Client: The target is the CheW protein from Rhodomicrobium.

Target sequence: MADQTHYVTLGVAGGLFAVPVESVQQILEIQPIAAMPNAPADFIGLIDVRGQNVPVIDLRAKLALPAAADTQNTRIIVLDVAVGGVTRRFALKTDQVFEVTGLDEGALEPPPDLGARWRADCVAGVGRRAGAFVTVLDLDQLFLADALASDGAVETQHIS

Starting minibinder sequence: RRRRLERLLRIMKAASISRDSIRRFLRSIVRKSPSESDLDIIRRFLRENGIDIDLDEIIREVNQ

The two are predicted to dock like this:
């Protein structure tokens, strides 16, 4: 029996987004993040999750949205993502997290063409939650560059 | 699958801001006809986290 896909819904810059709950390992409140010098703008730093250093990526920057200050609603979502058939752990900083839910019945629709600013390749599709539009993120695409370049010391160690 | 269910429940708790959201998520689990051992995992989770939701009521609603 196939399960209906459930999502964690989250807020970014006033928009409603979703990630598959099966990819979520942990949801954390904002905490100190170990900054790294000369990191790309979307890379915030590292956090320790059960003894593992996990890269924290700024979801606003990934979506080419303006930066915003952290609030008491800011959350860090720890994700296990199968990128190229290999599971990697990343974290996203989001403006807030709302719930775990299924989306309204129906296939995801293609994202609307909202101009060049939107990263349509990072969008799996658009669904609805209680009638409101929800943008479902494509985590594989969202993290592809990070997985290739910065699945941390493991890829660097393996190459050398 | 016990570890998967426990993770999903933990994520549900960490994400959910209302009793209604938790109840809807639990209803979606019950619709999949979980085993008695899965139901016991959910009951224990609700008890340990002080979540005042009656799983048996949800089971009755789904089975109508």
């Amino acid at each position: 029996m196939a399960d209906q896909t459930h999502y964690v819904t989250l807020g970014v810059a006033g928009g409603l987004f979703a990630v598959p709950v099966e990819s979520v390992q942990q949801i954390l409140e904002i905490q100190p993040i170990a900054a790294m010098p000369n990191a790309p703008a979307d890379f915030i730093g590292l956090i320790d999750v059960r003894g593992q250093n996990v890269p924290v990526i700024d979801l606003r920057a990934k979506l080419a949205l303006p930066a915003a200050a952290d609030t008491q609603n800011t959350r860090i979502i720890v994700l296990d993502v199968a990128v190229g058939g290999v599971t990697r752990r990343f974290a996203l900083k989001t403006d807030q997290v709302f719930e775990v839910t299924g989306l309204d019945e129906g296939a995801l629709e293609p994202p609307p063409d909202l101009g060049a600013r939107w990263r349509a390749d990072c969008v799996a599709g658009v669904g609805r939650r209680a009638g409101a539009f929800v943008t479902v993120l494509d985590l594989d695409q969202l993290f592809l560059a990070d997985a290739l370049a910065s699945d941390g010391a493991v890829e660097t160690q393996h190459i050398s | 699958r016990r570890r998967r269910l426990e993770r999903l429940l933990r994520i549900m708790k960490a994400a959910s801001i209302s009793r209604d959201s938790i109840r809807r998520f639990l209803r979606s689990i019950v619709r999949k006809s979980p085993s008695e051992s899965d139901l016991d995992i959910i009951r224990r989770f609700l008890r340990e986290n002080g979540i005042d939701i009656d799983l048996d009521e949800i089971i009755r609603e789904v089975n109508q």

Consultant: Every structure and every effect on binding here is a computed prediction, not a measurement.

Client: What happens with p.Arg4Tyr and p.Ser28Arg in the binder?

Consultant: Arg4, in helix 1, forms a salt bridge with target Glu22, and Ser28, in helix 2, hydrogen-bonds to target His6. The variant is predicted to be very harmful, so the starting design remains the incumbent. No reliable bound arrangement emerges. Losing either polar contact could be responsible.

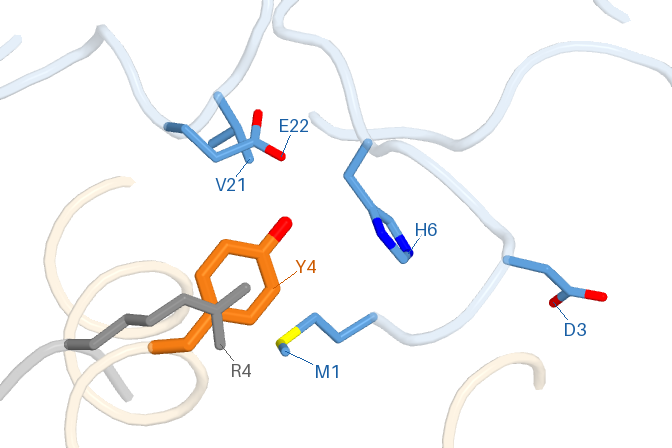
The p.Arg4Tyr change, with the old side chain gray, the new one orange, and target residues including Val21 and Glu22 blue. Only one of the repeated predictions is pictured each time, with dashes for its possible hydrogen bonds; only those that persist from model to model count as bonds in the text.

Client: What about p.Ala15Ser with p.Phe25Tyr?

Consultant: Ala15 in helix 1 rests against target Glu99, and Phe25 in helix 2 against target His6 and Val100. The predicted loss is large, and the binder's placement becomes uncertain. Each change adds a hydroxyl, which may be costly to bury without a hydrogen-bond partner.

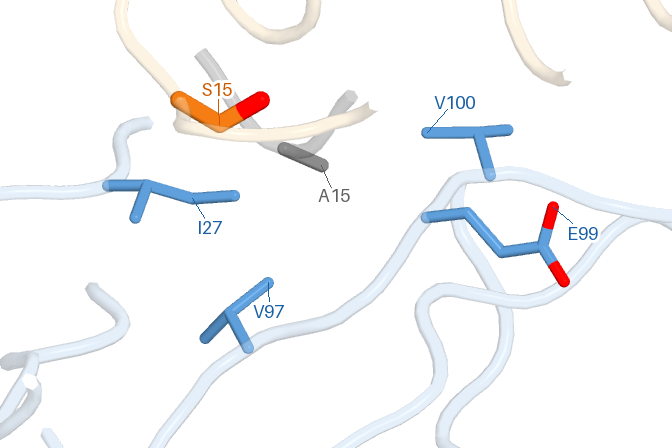
The p.Ala15Ser change, laid onto the earlier design's pose, with target Ile27, Val97, Glu99 and Val100.

Client: And p.Ala14Gln with p.Arg27Lys?

Consultant: Ala14 in helix 1 touches target Ile27, while binder Arg27 in helix 2 has no consistent partner. The modelled interaction gets stronger, making this the incumbent. Gln14 still touches target Ile27 and now hydrogen-bonds to its backbone. Elsewhere, binder Met12 meets target Val100, while binder Arg7 and Ile11 lose some packing. Since Lys27 stays off the target, glutamine's longer, polar side chain is the likelier contributor.

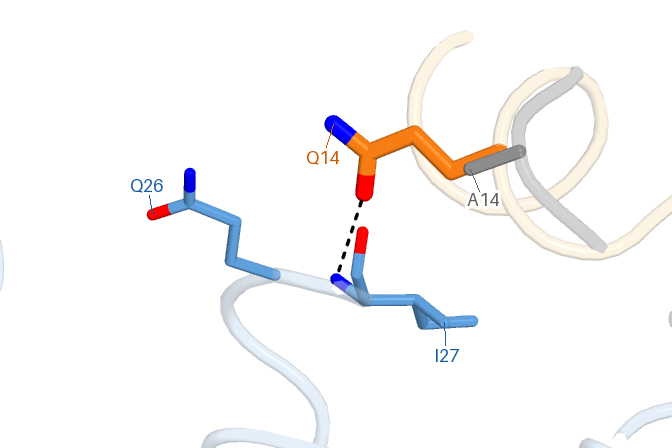
The p.Ala14Gln change beside target Gln26 and Ile27.

Client: How do p.Ile11Met and p.Ala15Tyr fare?

Consultant: Both lie in helix 1, where Ile11 sits against target Val21, Val24 and Gln25, and Ala15 against target Glu99. The pair is predicted to impair binding severely and is dropped. There is no dependable placement to inspect, but tyrosine may be too bulky for alanine's space, or flexible methionine may fit the valines less well than branched isoleucine.

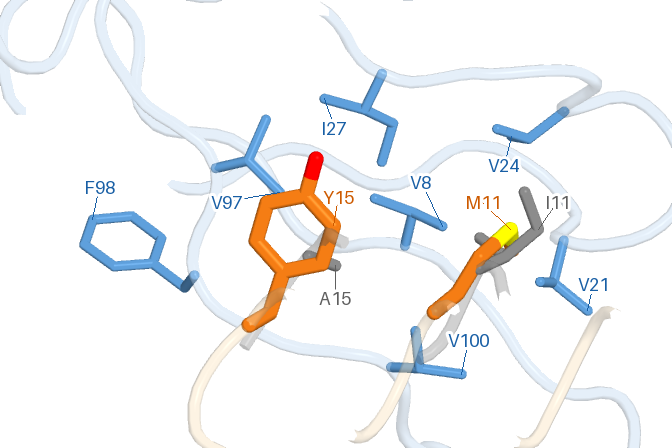
The p.Ile11Met and p.Ala15Tyr changes with target Val21, Val24, Ile27, Phe98 and Val100.

Client: What do p.Met12Phe and p.Lys32His do?

Consultant: Met12 in helix 1 contacts target Val100, and Lys32 in helix 2 only grazes target Ala2 and Gln4. This is a predicted loss, so the incumbent stays. Phe12 still reaches target Val100, while His32 lies against target Met1 and Asp3, hydrogen-bonding to the latter. These contacts don't explain the decline.

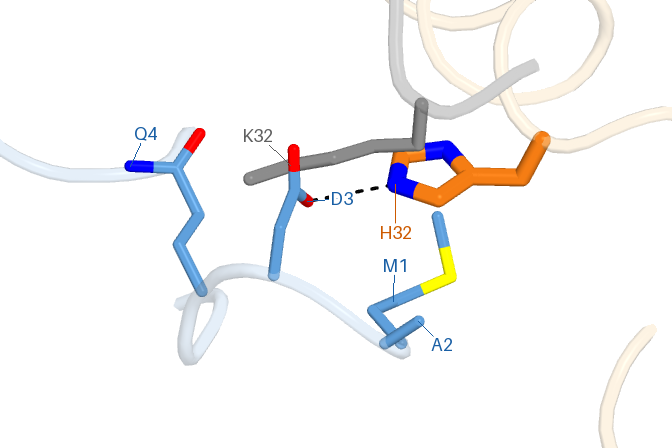
The p.Lys32His change near target Met1, Ala2, Asp3 and Gln4.

Client: And p.Ile17Val with p.Lys32Glu?

Consultant: Ile17, in a loop, leans on target Phe98, and Lys32 skims the target's N-terminal end. The variant is predicted to be harmless but no real advance, and isn't kept. Val17 loses steady contact, Glu32 brushes target Ala2, Gln4 and His6, and binder Arg7 loses its salt bridge to target Glu22. That suggests neither the bridge nor the Phe98 contact is essential here.

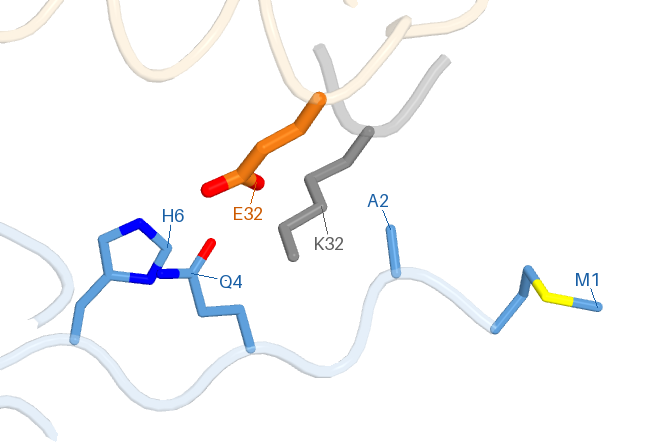
The p.Lys32Glu change near target Ala2, Gln4 and His6.

Client: What follows from p.Arg7Leu and p.Gln14Met?

Consultant: Arg7 in helix 1 hydrogen-bonds to the backbone of target Val21 and Val24 and pairs with target Glu22. Gln14 bonds to the backbone of target Ile27. The modelled interaction gets much weaker, with no trustworthy binding mode. Neither new side chain can donate a hydrogen bond, which plausibly leaves the target's backbone unsatisfied.

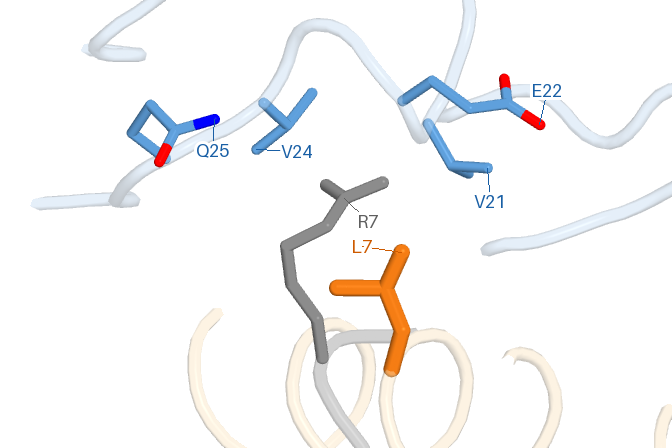
The p.Arg7Leu change with target Val21, Glu22, Val24 and Gln25.

Client: How about p.Leu8Lys with p.Lys32Gly?

Consultant: Leu8 in helix 1 lies against target Val21, while Lys32 has only its glancing contacts. The pair is predicted to improve binding and becomes the incumbent. Lys8 keeps the Val21 contact and hydrogen-bonds to target His6, and binder Ser28 regains its own bond to that histidine. Gly32 has no steady partner. Lysine probably suits position 8 because its carbon chain packs while its amine bonds, though glycine may contribute too.

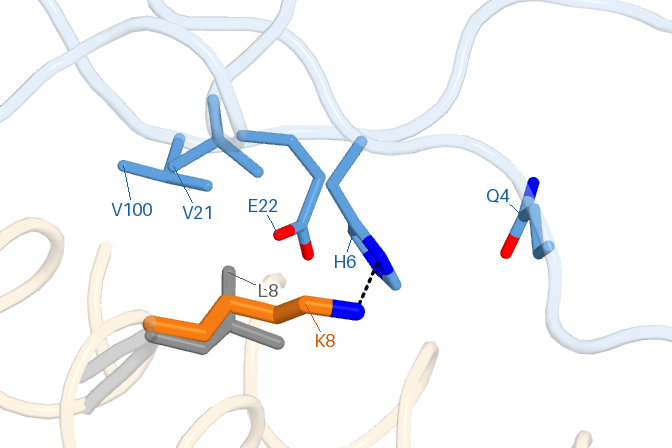
The p.Leu8Lys change with target His6, Val21, Glu22 and Val100.

Client: What about p.Arg7Asp and p.Ile11Met?

Consultant: In this incumbent, Arg7 forms a salt bridge with target Glu22, and Ile11 nestles against target Val21, Val24 and Gln25. A large predicted loss follows, and the binder cannot be placed reliably. Aspartate may repel the glutamate, but methionine at 11 also appears in an earlier heavy loss, so either could be responsible.

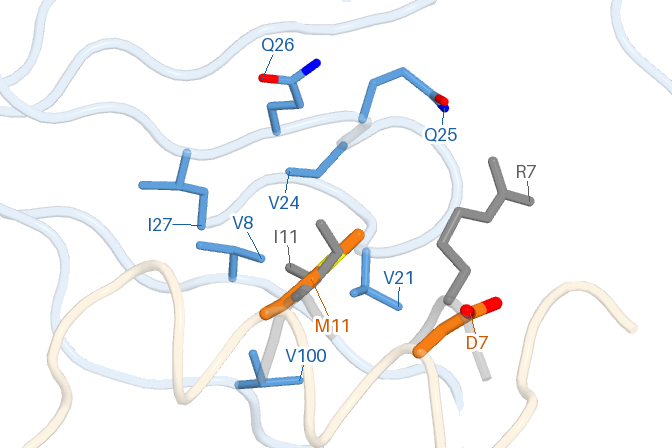
The p.Ile11Met and p.Arg7Asp changes with target Val21, Val24, Gln25 and Ile27.

Client: And p.Arg7Phe with p.Arg10His?

Consultant: Arg7 pairs with target Glu22, and Arg10, a helical turn away, hydrogen-bonds to the backbone of target Gln25. Together the changes are predicted to be very harmful. Phe7 merely rests on the glutamate, and His10 makes no lasting contact. Phenylalanine lacks the charge, and histidine probably lacks the reach.

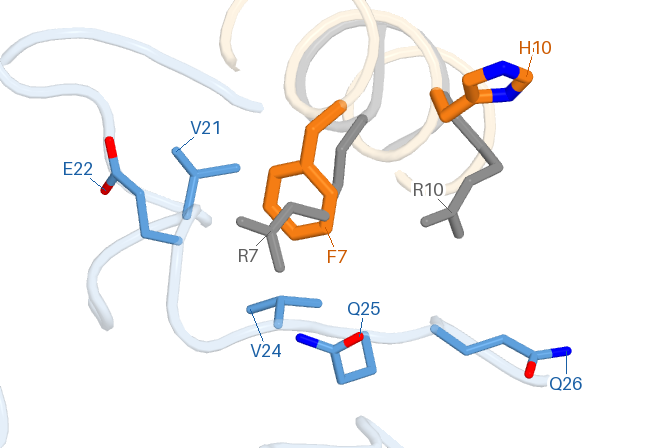
The p.Arg7Phe and p.Arg10His changes with target Glu22, Val24, Gln25 and Gln26.

Client: What comes of p.Arg7Met and p.Arg24Leu?

Consultant: Arg7 has its bridge to target Glu22. Arg24 in helix 2 bridges to target Glu99, though near the like charge of target Arg129. The modelled interaction gets weaker, and the incumbent holds. Met7 lies against target Val21 and Glu22, while Leu24 scarcely reaches target Arg129. Binder Lys8 picks up a bridge to target Glu22, apparently not enough to replace the arginines.

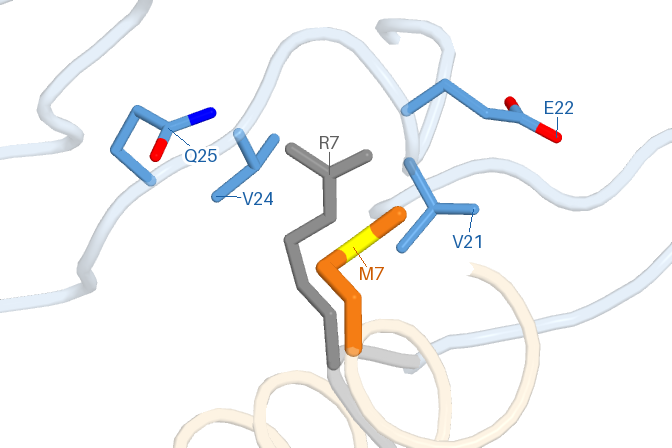
The p.Arg7Met change with target Val21, Glu22, Val24 and Gln25.

Client: How do p.Arg7Lys and p.Ser16Asn fare?

Consultant: Arg7 pairs with target Glu22, and Ser16, in the loop after helix 1, just brushes target Phe98. This is a predicted gain, and both changes are carried forward. Lys7 lies against target Glu22 and hydrogen-bonds to the backbone there and at Val24. Asn16 contacts target Glu99 and bonds to the backbone of target Val100. Either side chain's hold on the backbone could explain the gain.

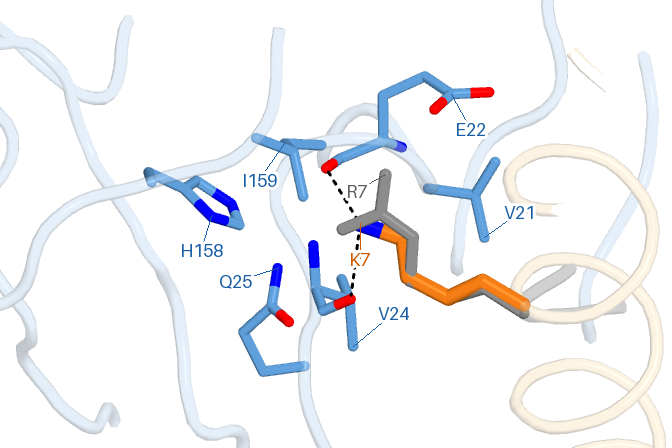
The p.Arg7Lys change with target Val21, Glu22, Val24 and Gln25.

Client: What about p.Arg1Ser with p.Ser28Ile?

Consultant: Arg1, at the binder's tip, has no regular partner, while Ser28 hydrogen-bonds to target His6. The variant is predicted to impair binding greatly. Ser1 remains unengaged, and Ile28 only skims target Gln4, His6, Thr101 and Gly102. Binder Ala15 shifts from target Glu99 to Ile27 and Val97. Replacing a small hydroxyl-bearing residue with a branched hydrocarbon may both remove the bond and nudge the binder aside.

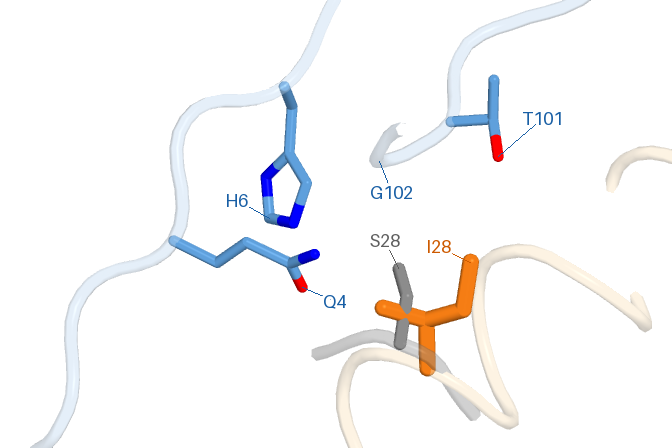
The p.Ser28Ile change with target Gln4, His6, Thr101 and Gly102.

Client: And p.Lys7Gln with p.Ser21Lys?

Consultant: Lys7 bonds to the backbone of target Glu22 and Val24, and Ser21 in helix 2 lightly touches target Glu99. The predicted loss is large. Gln7 keeps only the Val24 bond, while Lys21 gains one to the backbone of target Phe98. Removing the positive charge beside target Glu22 may outweigh that addition, although Lys21 could carry its own cost.

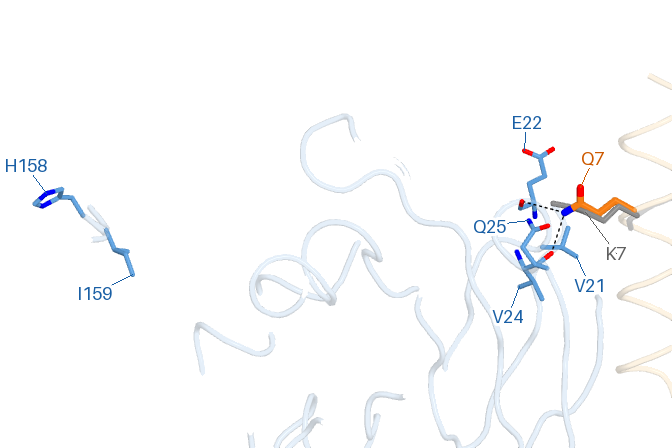
The p.Lys7Gln change with target Val21, Glu22, Val24 and Gln25.

Client: What do p.Met12Ala and p.Ser28Ile do?

Consultant: Met12 rests on target Val100, and Ser28 bonds to target His6. The modelled interaction gets far weaker, leaving no credible bound arrangement. Alanine may be too short to reach the valine, and isoleucine's side chain cannot replace serine's hydrogen bond.

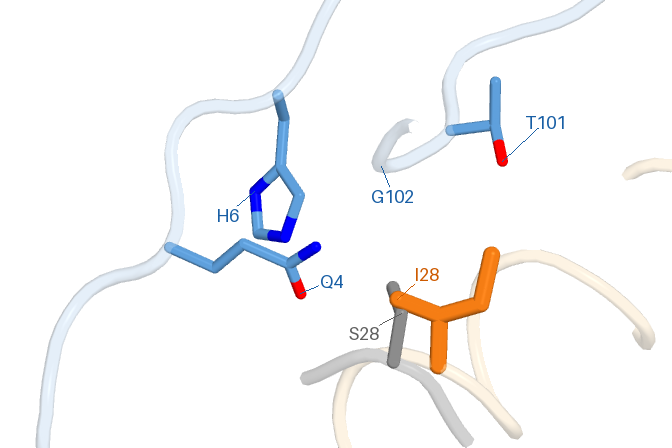
The p.Ser28Ile change near target Gln4, His6, Thr101 and Gly102.

Client: How about p.Ser33Gly and p.Ser37Ala?

Consultant: Neither Ser33, in a loop, nor Ser37, in helix 3, consistently touches the target. The pair is predicted to be harmful and isn't kept. The replacements also stay off the target, so contacts offer no explanation. An effect on the binder's own fold is possible.

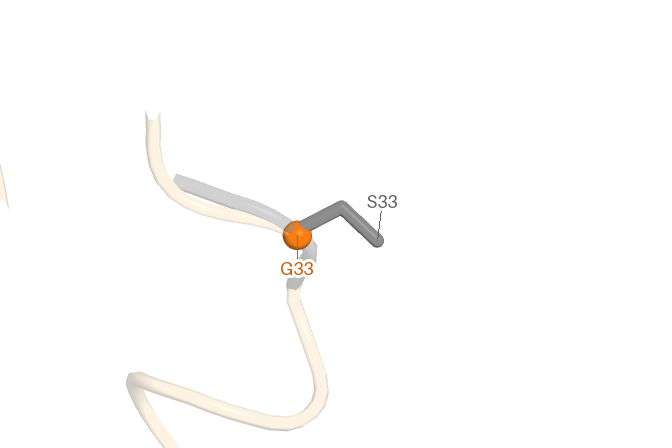
The p.Ser33Gly change, with no target residue close enough to be drawn.

Client: Which design is best overall?

Consultant: The one carrying p.Arg7Lys, p.Leu8Lys, p.Ala14Gln, p.Ser16Asn, p.Arg27Lys and p.Lys32Gly. Its predicted binding is far better than the starting design's, and its interface is modelled with confidence.

Final sequence: RRRRLEKKLRIMKQANISRDSIRRFLKSIVRGSPSESDLDIIRRFLRENGIDIDLDEIIREVNQ

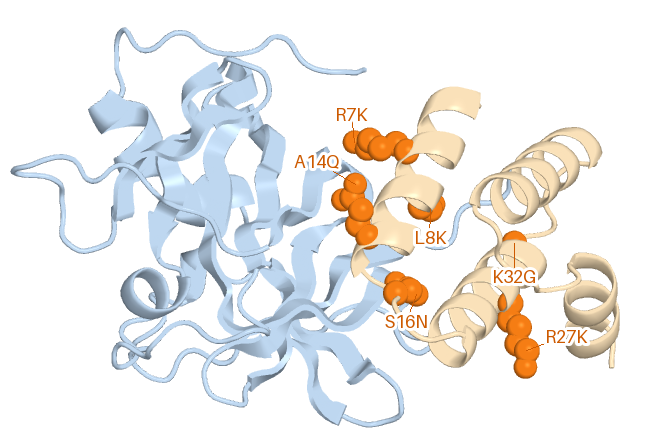
The whole final complex, with the target pale blue, the binder pale orange, and side chains that differ from the start as orange spheres.

Client: What does this target want from a binder?

Consultant: The predictions favor a hydrophobic core ringed by hydrogen bonds, especially to the target's backbone. Because changes come in pairs, individual preferences are inferences. In the core, binder Ile11 covers target Val21, Val24 and Ile27, binder Met12 and Phe25 meet target Val100, and the binder's small Ala15 fits against target Glu99.

Around it, they favor donors that reach the backbone: binder Lys7 to target Glu22 and Val24, Arg10 to target Gln25, Gln14 to target Ile27, and Asn16 to target Val100. Binder Lys8 and Ser28 bond to target His6, and binder Arg24 complements the charge of target Glu99.

On the binder, they disfavor variants with a neutral or acidic residue at 7, methionine at 11, anything larger than alanine among those tried at 15, or bulk at 28. Trading polar contacts for hydrophobic ones repeatedly accompanies predicted losses, and position 32 appears to need no target contact at all.